User: The target is the bacterial ferric uptake regulation protein.

Target sequence: MQDFEIVFNQYLEKRGLKLTKARRYVLETVFELHEHFSAQDLYEKIKSKISGISLATVYRTLPLLVEAGLVQYSIRKEGKESYEHIFGHPKHIHWLCHKCGTLIETDLKEIYPIIMRYAKELEFEPDDISLNIRGLCWKCKLDDKENHLHEK

Starting minibinder: HLSVDEIFLLLEEMLQNDDDEEEIQAILNLFTILLGEDEDGDRYEAKVRRDEGKNFVYFVPIPQ

All structures and binding effects here are a prediction model's presumably reasonable guesses, not measurements. How does D5E, in the binder's first helix, fare?

Expert: It underperforms the parent sequence in silico. Binder D5 hydrogen-bonds to target Y43 and the backbone of L55, while resting against both and S54. The mutant cannot be placed reliably. Glutamate keeps the charge, so its extra methylene may carry the carboxylate past those partners.

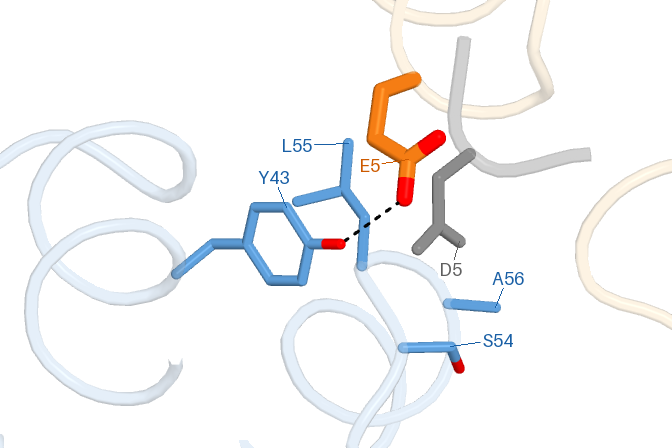
D5E near target Y43, S54 and L55, with the old side chain gray, the new one orange and target residues blue. The close-ups each come from a single predicted structure, whose polar contacts are dashed; the text counts only contacts that most of the models share.

User: What about Y58I, in the second strand?

Expert: This substitution is predicted to impair binding. Binder Y58 lies against target Y73, and with isoleucine no dependable arrangement emerges. A branched aliphatic side chain is probably a poor replacement for the flat ring.

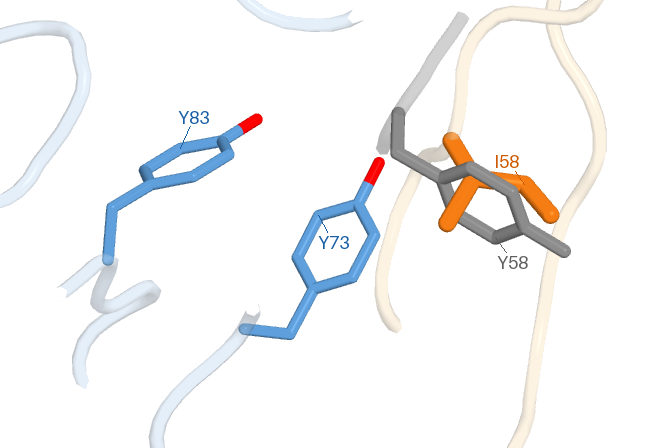
Y58I laid onto the parent's pose, beside target Y73 and Y83.

User: And Y58E?

Expert: It also underperforms in silico, leaving the binder's position uncertain. Glutamate puts a charge where the ring met target Y73. Since both a hydrophobic and an acidic replacement fall short, the aromatic surface may be what matters.

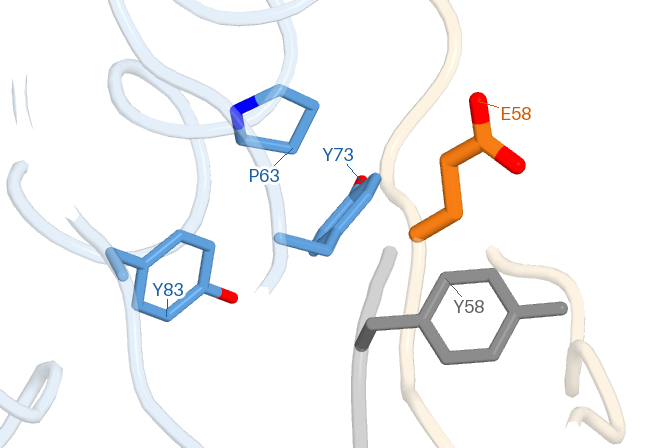
Y58E with target P63, Y73 and Y83.

User: What does D38Y do, in the loop after the second helix?

Expert: The prediction is impaired binding. Binder D38 forms a salt bridge with target R23 and touches R60. The mutant has no clear docking geometry, plausibly because a bulky neutral ring suits two arginines less than a small acid does.

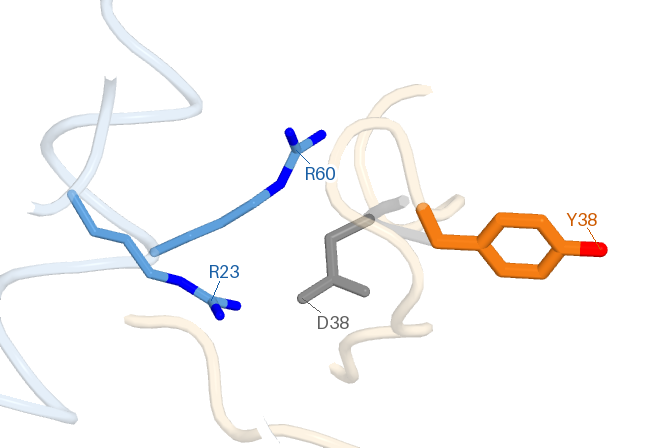
D38Y beside target R23 and R60.

User: How about L35D, in the second helix?

Expert: L35D underperforms in silico. Binder L35 nestles against target A56, Y59 and R60, and its backbone hydrogen-bonds to R60. The mutant's contacts are unresolved, but aspartate offers less nonpolar surface and is likely costly to shield from water here.

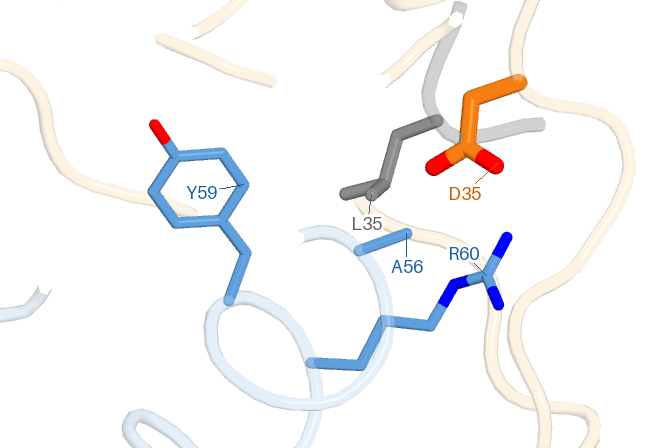
L35D superimposed on the parent's pose, with target A56, Y59 and R60.

User: And the longer acid, L35E?

Expert: It too is predicted to impair binding, and yields no trustworthy complex. Extra reach does not make up for losing leucine, even with target R60 nearby. That suggests the patch around target A56 prefers a nonpolar partner.

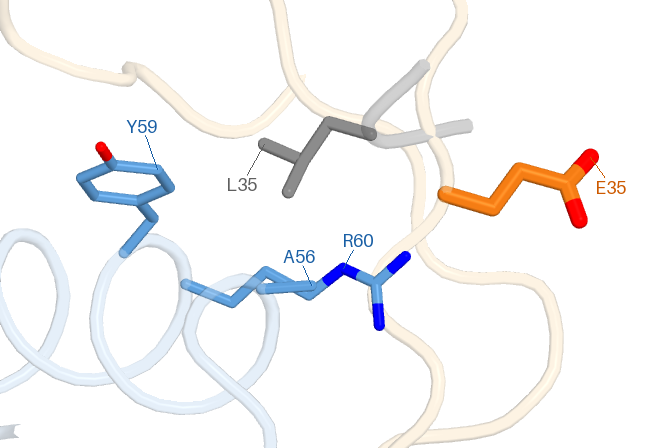
L35E overlaid on the parent's pose, with target A56, Y59 and R60.

User: What happens with G36E, in the adjoining loop?

Expert: The mutant underperforms in silico. Binder G36 only grazes target R60, and the glutamate version cannot be positioned with confidence, so contacts explain little. The loop may need glycine's backbone freedom.

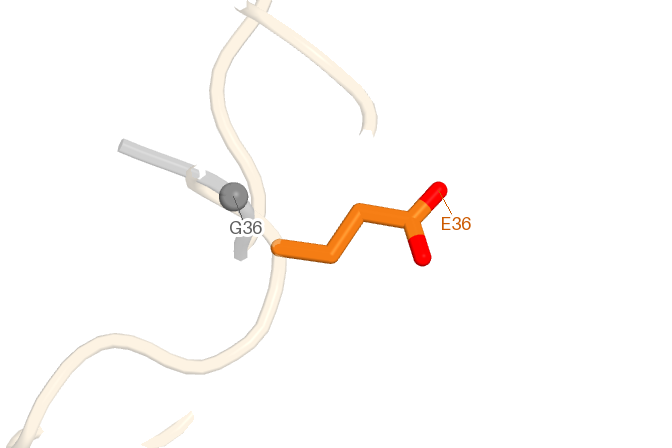
G36E, with no target residue near enough to draw.

User: What about F56Y, in the second strand?

Expert: Predicted binding is about unchanged, so the parent sequence stays. Binder F56 leans on target G79 and K80, while tyrosine touches just K80. The shared ring seems sufficient, with no evident benefit from the hydroxyl.

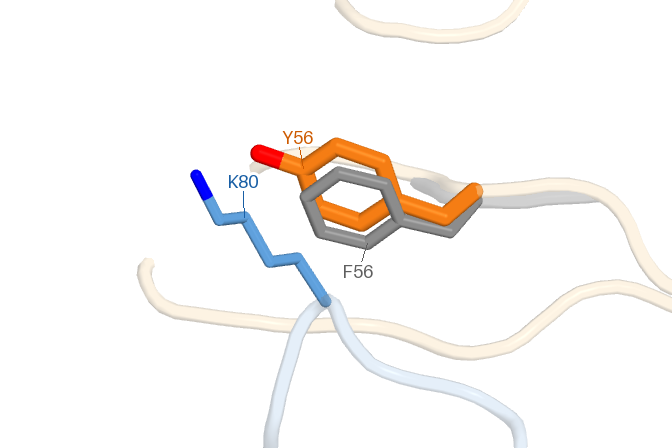
F56Y beside target K80, with the old binder laid onto the new pose.

User: And P61I, farther along that strand?

Expert: P61I outperforms the parent sequence in silico and is carried forward. Binder P61 touches target P63 and E67, whereas isoleucine keeps only E67. Elsewhere, binder R49 gains a hydrogen bond to the backbone of target R76 and a contact with S82, and binder D51 gains a hydrogen bond to the backbone of target G79. The salt bridge from binder D38 to target R23 is lost. Replacing proline restores a backbone NH and may let the strand settle differently, so the benefit could be indirect.

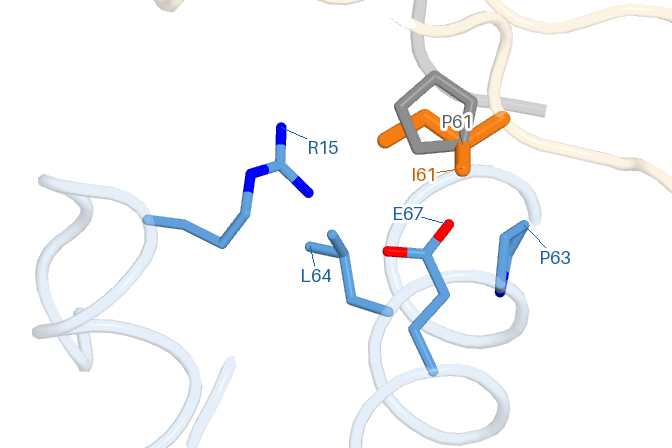
P61I among target R15, P63, L64 and E67.

User: How does L35F do on this new parent sequence?

Expert: It is predicted to improve binding, making P61I/L35F the parent sequence. Phenylalanine retains the contact with target A56 and the backbone hydrogen bond to R60, but gives up leucine's packing against Y59 and R60. The binder shifts: its D38 and D42 form salt bridges with target R23, and its Y44 hydrogen-bonds to the same arginine. Meanwhile, binder F31, D38 and D40 lose contact with target Y59, R60 and L17, respectively. The larger nonpolar side chain may help by favoring an orientation that engages R23 more fully.

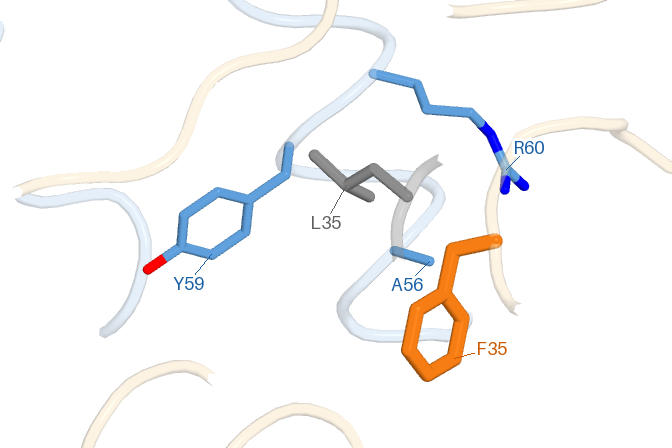
L35F with target A56, Y59 and R60.

User: What is the effect of F56S?

Expert: It underperforms by a wide margin in silico. In this parent sequence, binder F56 covers the target loop at G79, K80 and E81, and with serine no convincing fit appears. Given that tyrosine is tolerated, the likely problem is the missing ring.

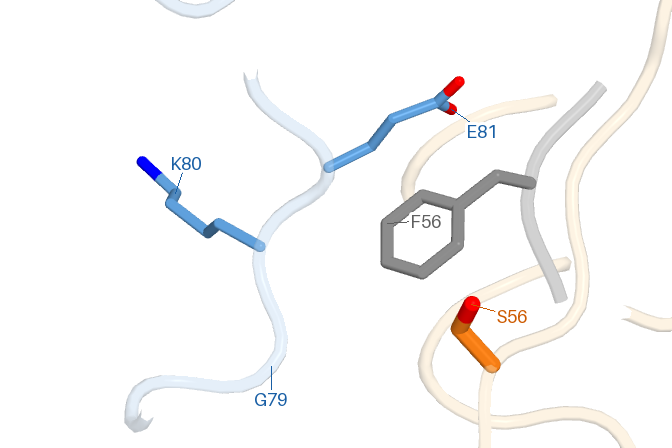
F56S laid onto the parent's pose, near target G79, K80 and E81.

User: And D38F?

Expert: This is predicted to impair binding severely. It removes the acid that pairs with target R23, and the binder's placement becomes unreliable. As with tyrosine, an aromatic ring apparently cannot stand in for the charge.

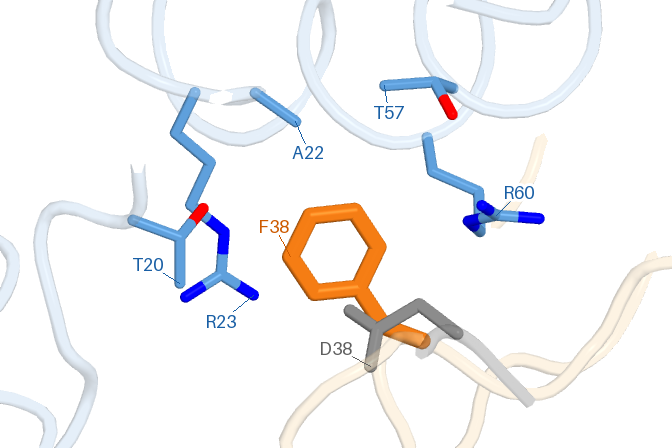
D38F among target T20, A22, R23, T57 and R60.

User: What about a polar side chain there, D38Q?

Expert: D38Q also underperforms heavily in silico. Glutamine hydrogen-bonds to target R23 and touches R60, but cannot form the salt bridge. Binder D51 picks up a contact with target I75, while binder R49 loses a hydrogen bond to target Y73. Every replacement tried for D38 is both neutral and larger, so charge is the likely requirement, though size may contribute.

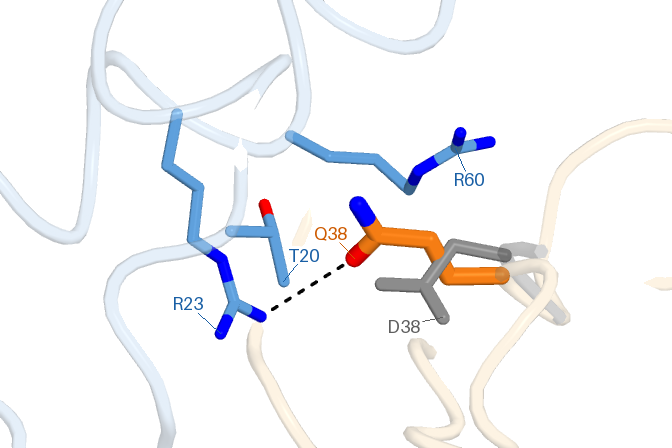
D38Q with target T20, R23 and R60.

User: How does T32N, in the second helix, compare?

Expert: It comes out roughly level with the parent sequence in silico and is not kept. Neither side chain touches the target consistently, which probably explains the indifference. Binder D38 gains a contact with target R60, to no clear effect.

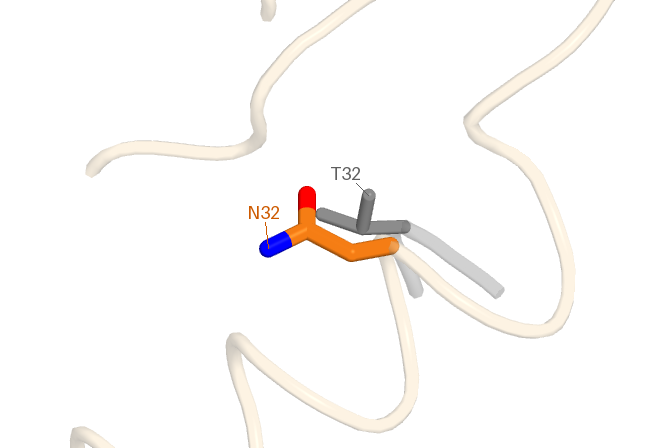
T32N, with no target residue within drawing range.

User: And F59Y, in the second strand?

Expert: Predicted binding holds about steady, and binder F59 stays. Either ring sits against target Y59 and R60, so the hydroxyl appears to be accommodated without adding anything useful.

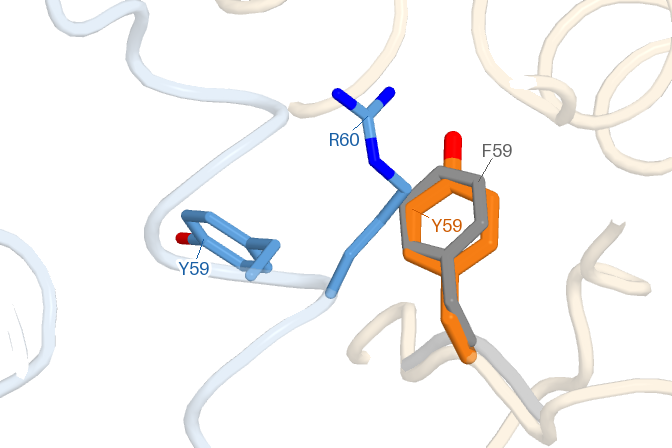
Binder F59Y beside target Y59 and R60.

User: What does F8G do, in the first helix?

Expert: It is predicted to impair binding greatly. Binder F8 spans target L55, A56 and Y59, and the mutant has no well-defined bound position. Glycine removes that hydrophobic cover and may also loosen the helix.

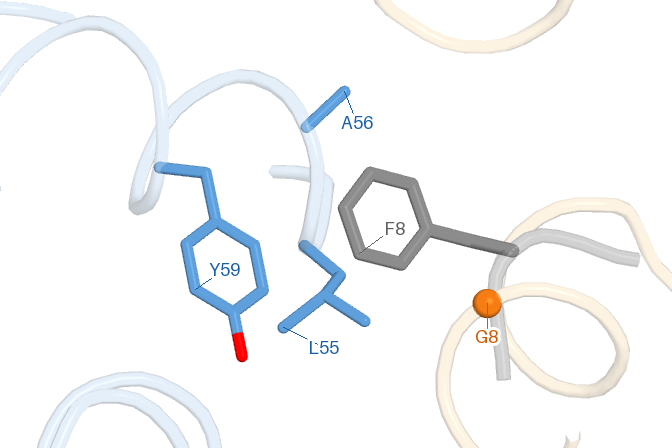
F8G with target L55, A56 and Y59.

User: And E12L, a turn along the same helix?

Expert: This mutant outperforms the parent sequence in silico, and the substitution is kept. Binder E12 hydrogen-bonds to target Y59, whereas leucine packs against it. Leucine probably extends the nonpolar face beside binder F8, which may be worth more than a hydrogen bond competing with water.

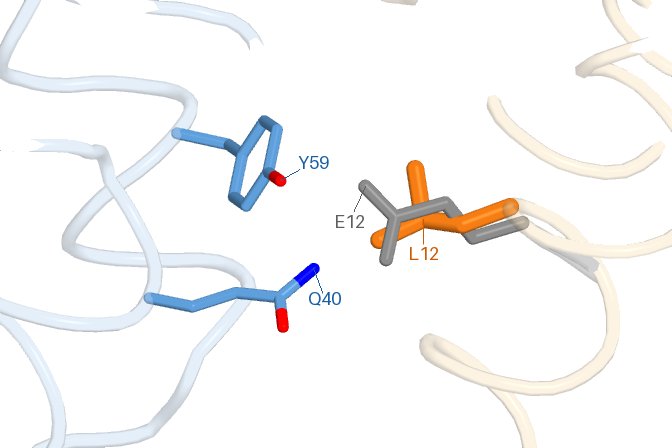
E12L near target Q40 and Y59.

User: Which design is best overall, and what does this target want from a binder?

Expert: The best is E12L/L35F/P61I, which far outperforms the starting design in silico and has a confidently predicted interface.

Its sequence: HLSVDEIFLLLLEMLQNDDDEEEIQAILNLFTILFGEDEDGDRYEAKVRRDEGKNFVYFVIIPQ

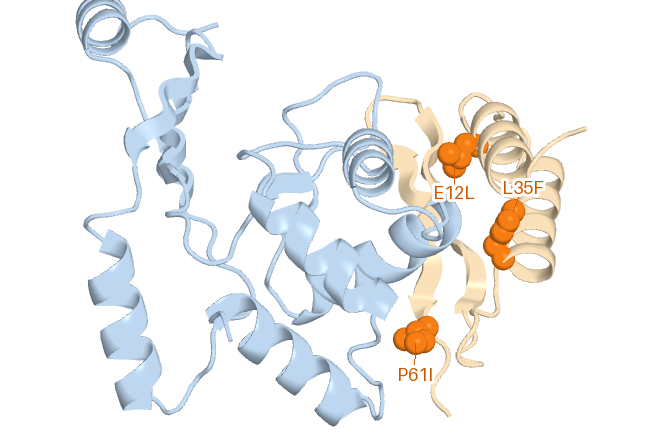
The final complex, with the target pale blue, the binder pale orange and the E12L/L35F/P61I side chains as orange spheres.

The predictions favor hydrophobic cover for target L55, A56 and Y59, supplied by binder F8, L9, L12, F35, V57 and F59. Leucine is preferred to glutamate at binder position 12, and phenylalanine to leucine at 35. Rings suit positions 56 and 59, where phenylalanine and tyrosine do about equally well, and tyrosine is the best residue tried at 58. Isoleucine is favored over proline at 61, and in the final complex it rests against target L17 and L64.

Around this core, the predictions favor short acids: binder D5 for target Y43 and the L55 backbone, and binder D38 for target R23. Binder D42 and Y44 also engage R23, and binder E39 pairs with target R60, though no mutant tests those positions.

The binder changes to avoid, by these predictions, are lengthening D5, replacing D38 with a larger neutral residue, putting an acid at 35 or glutamate at 36, and removing the rings at 8, 56 or 58.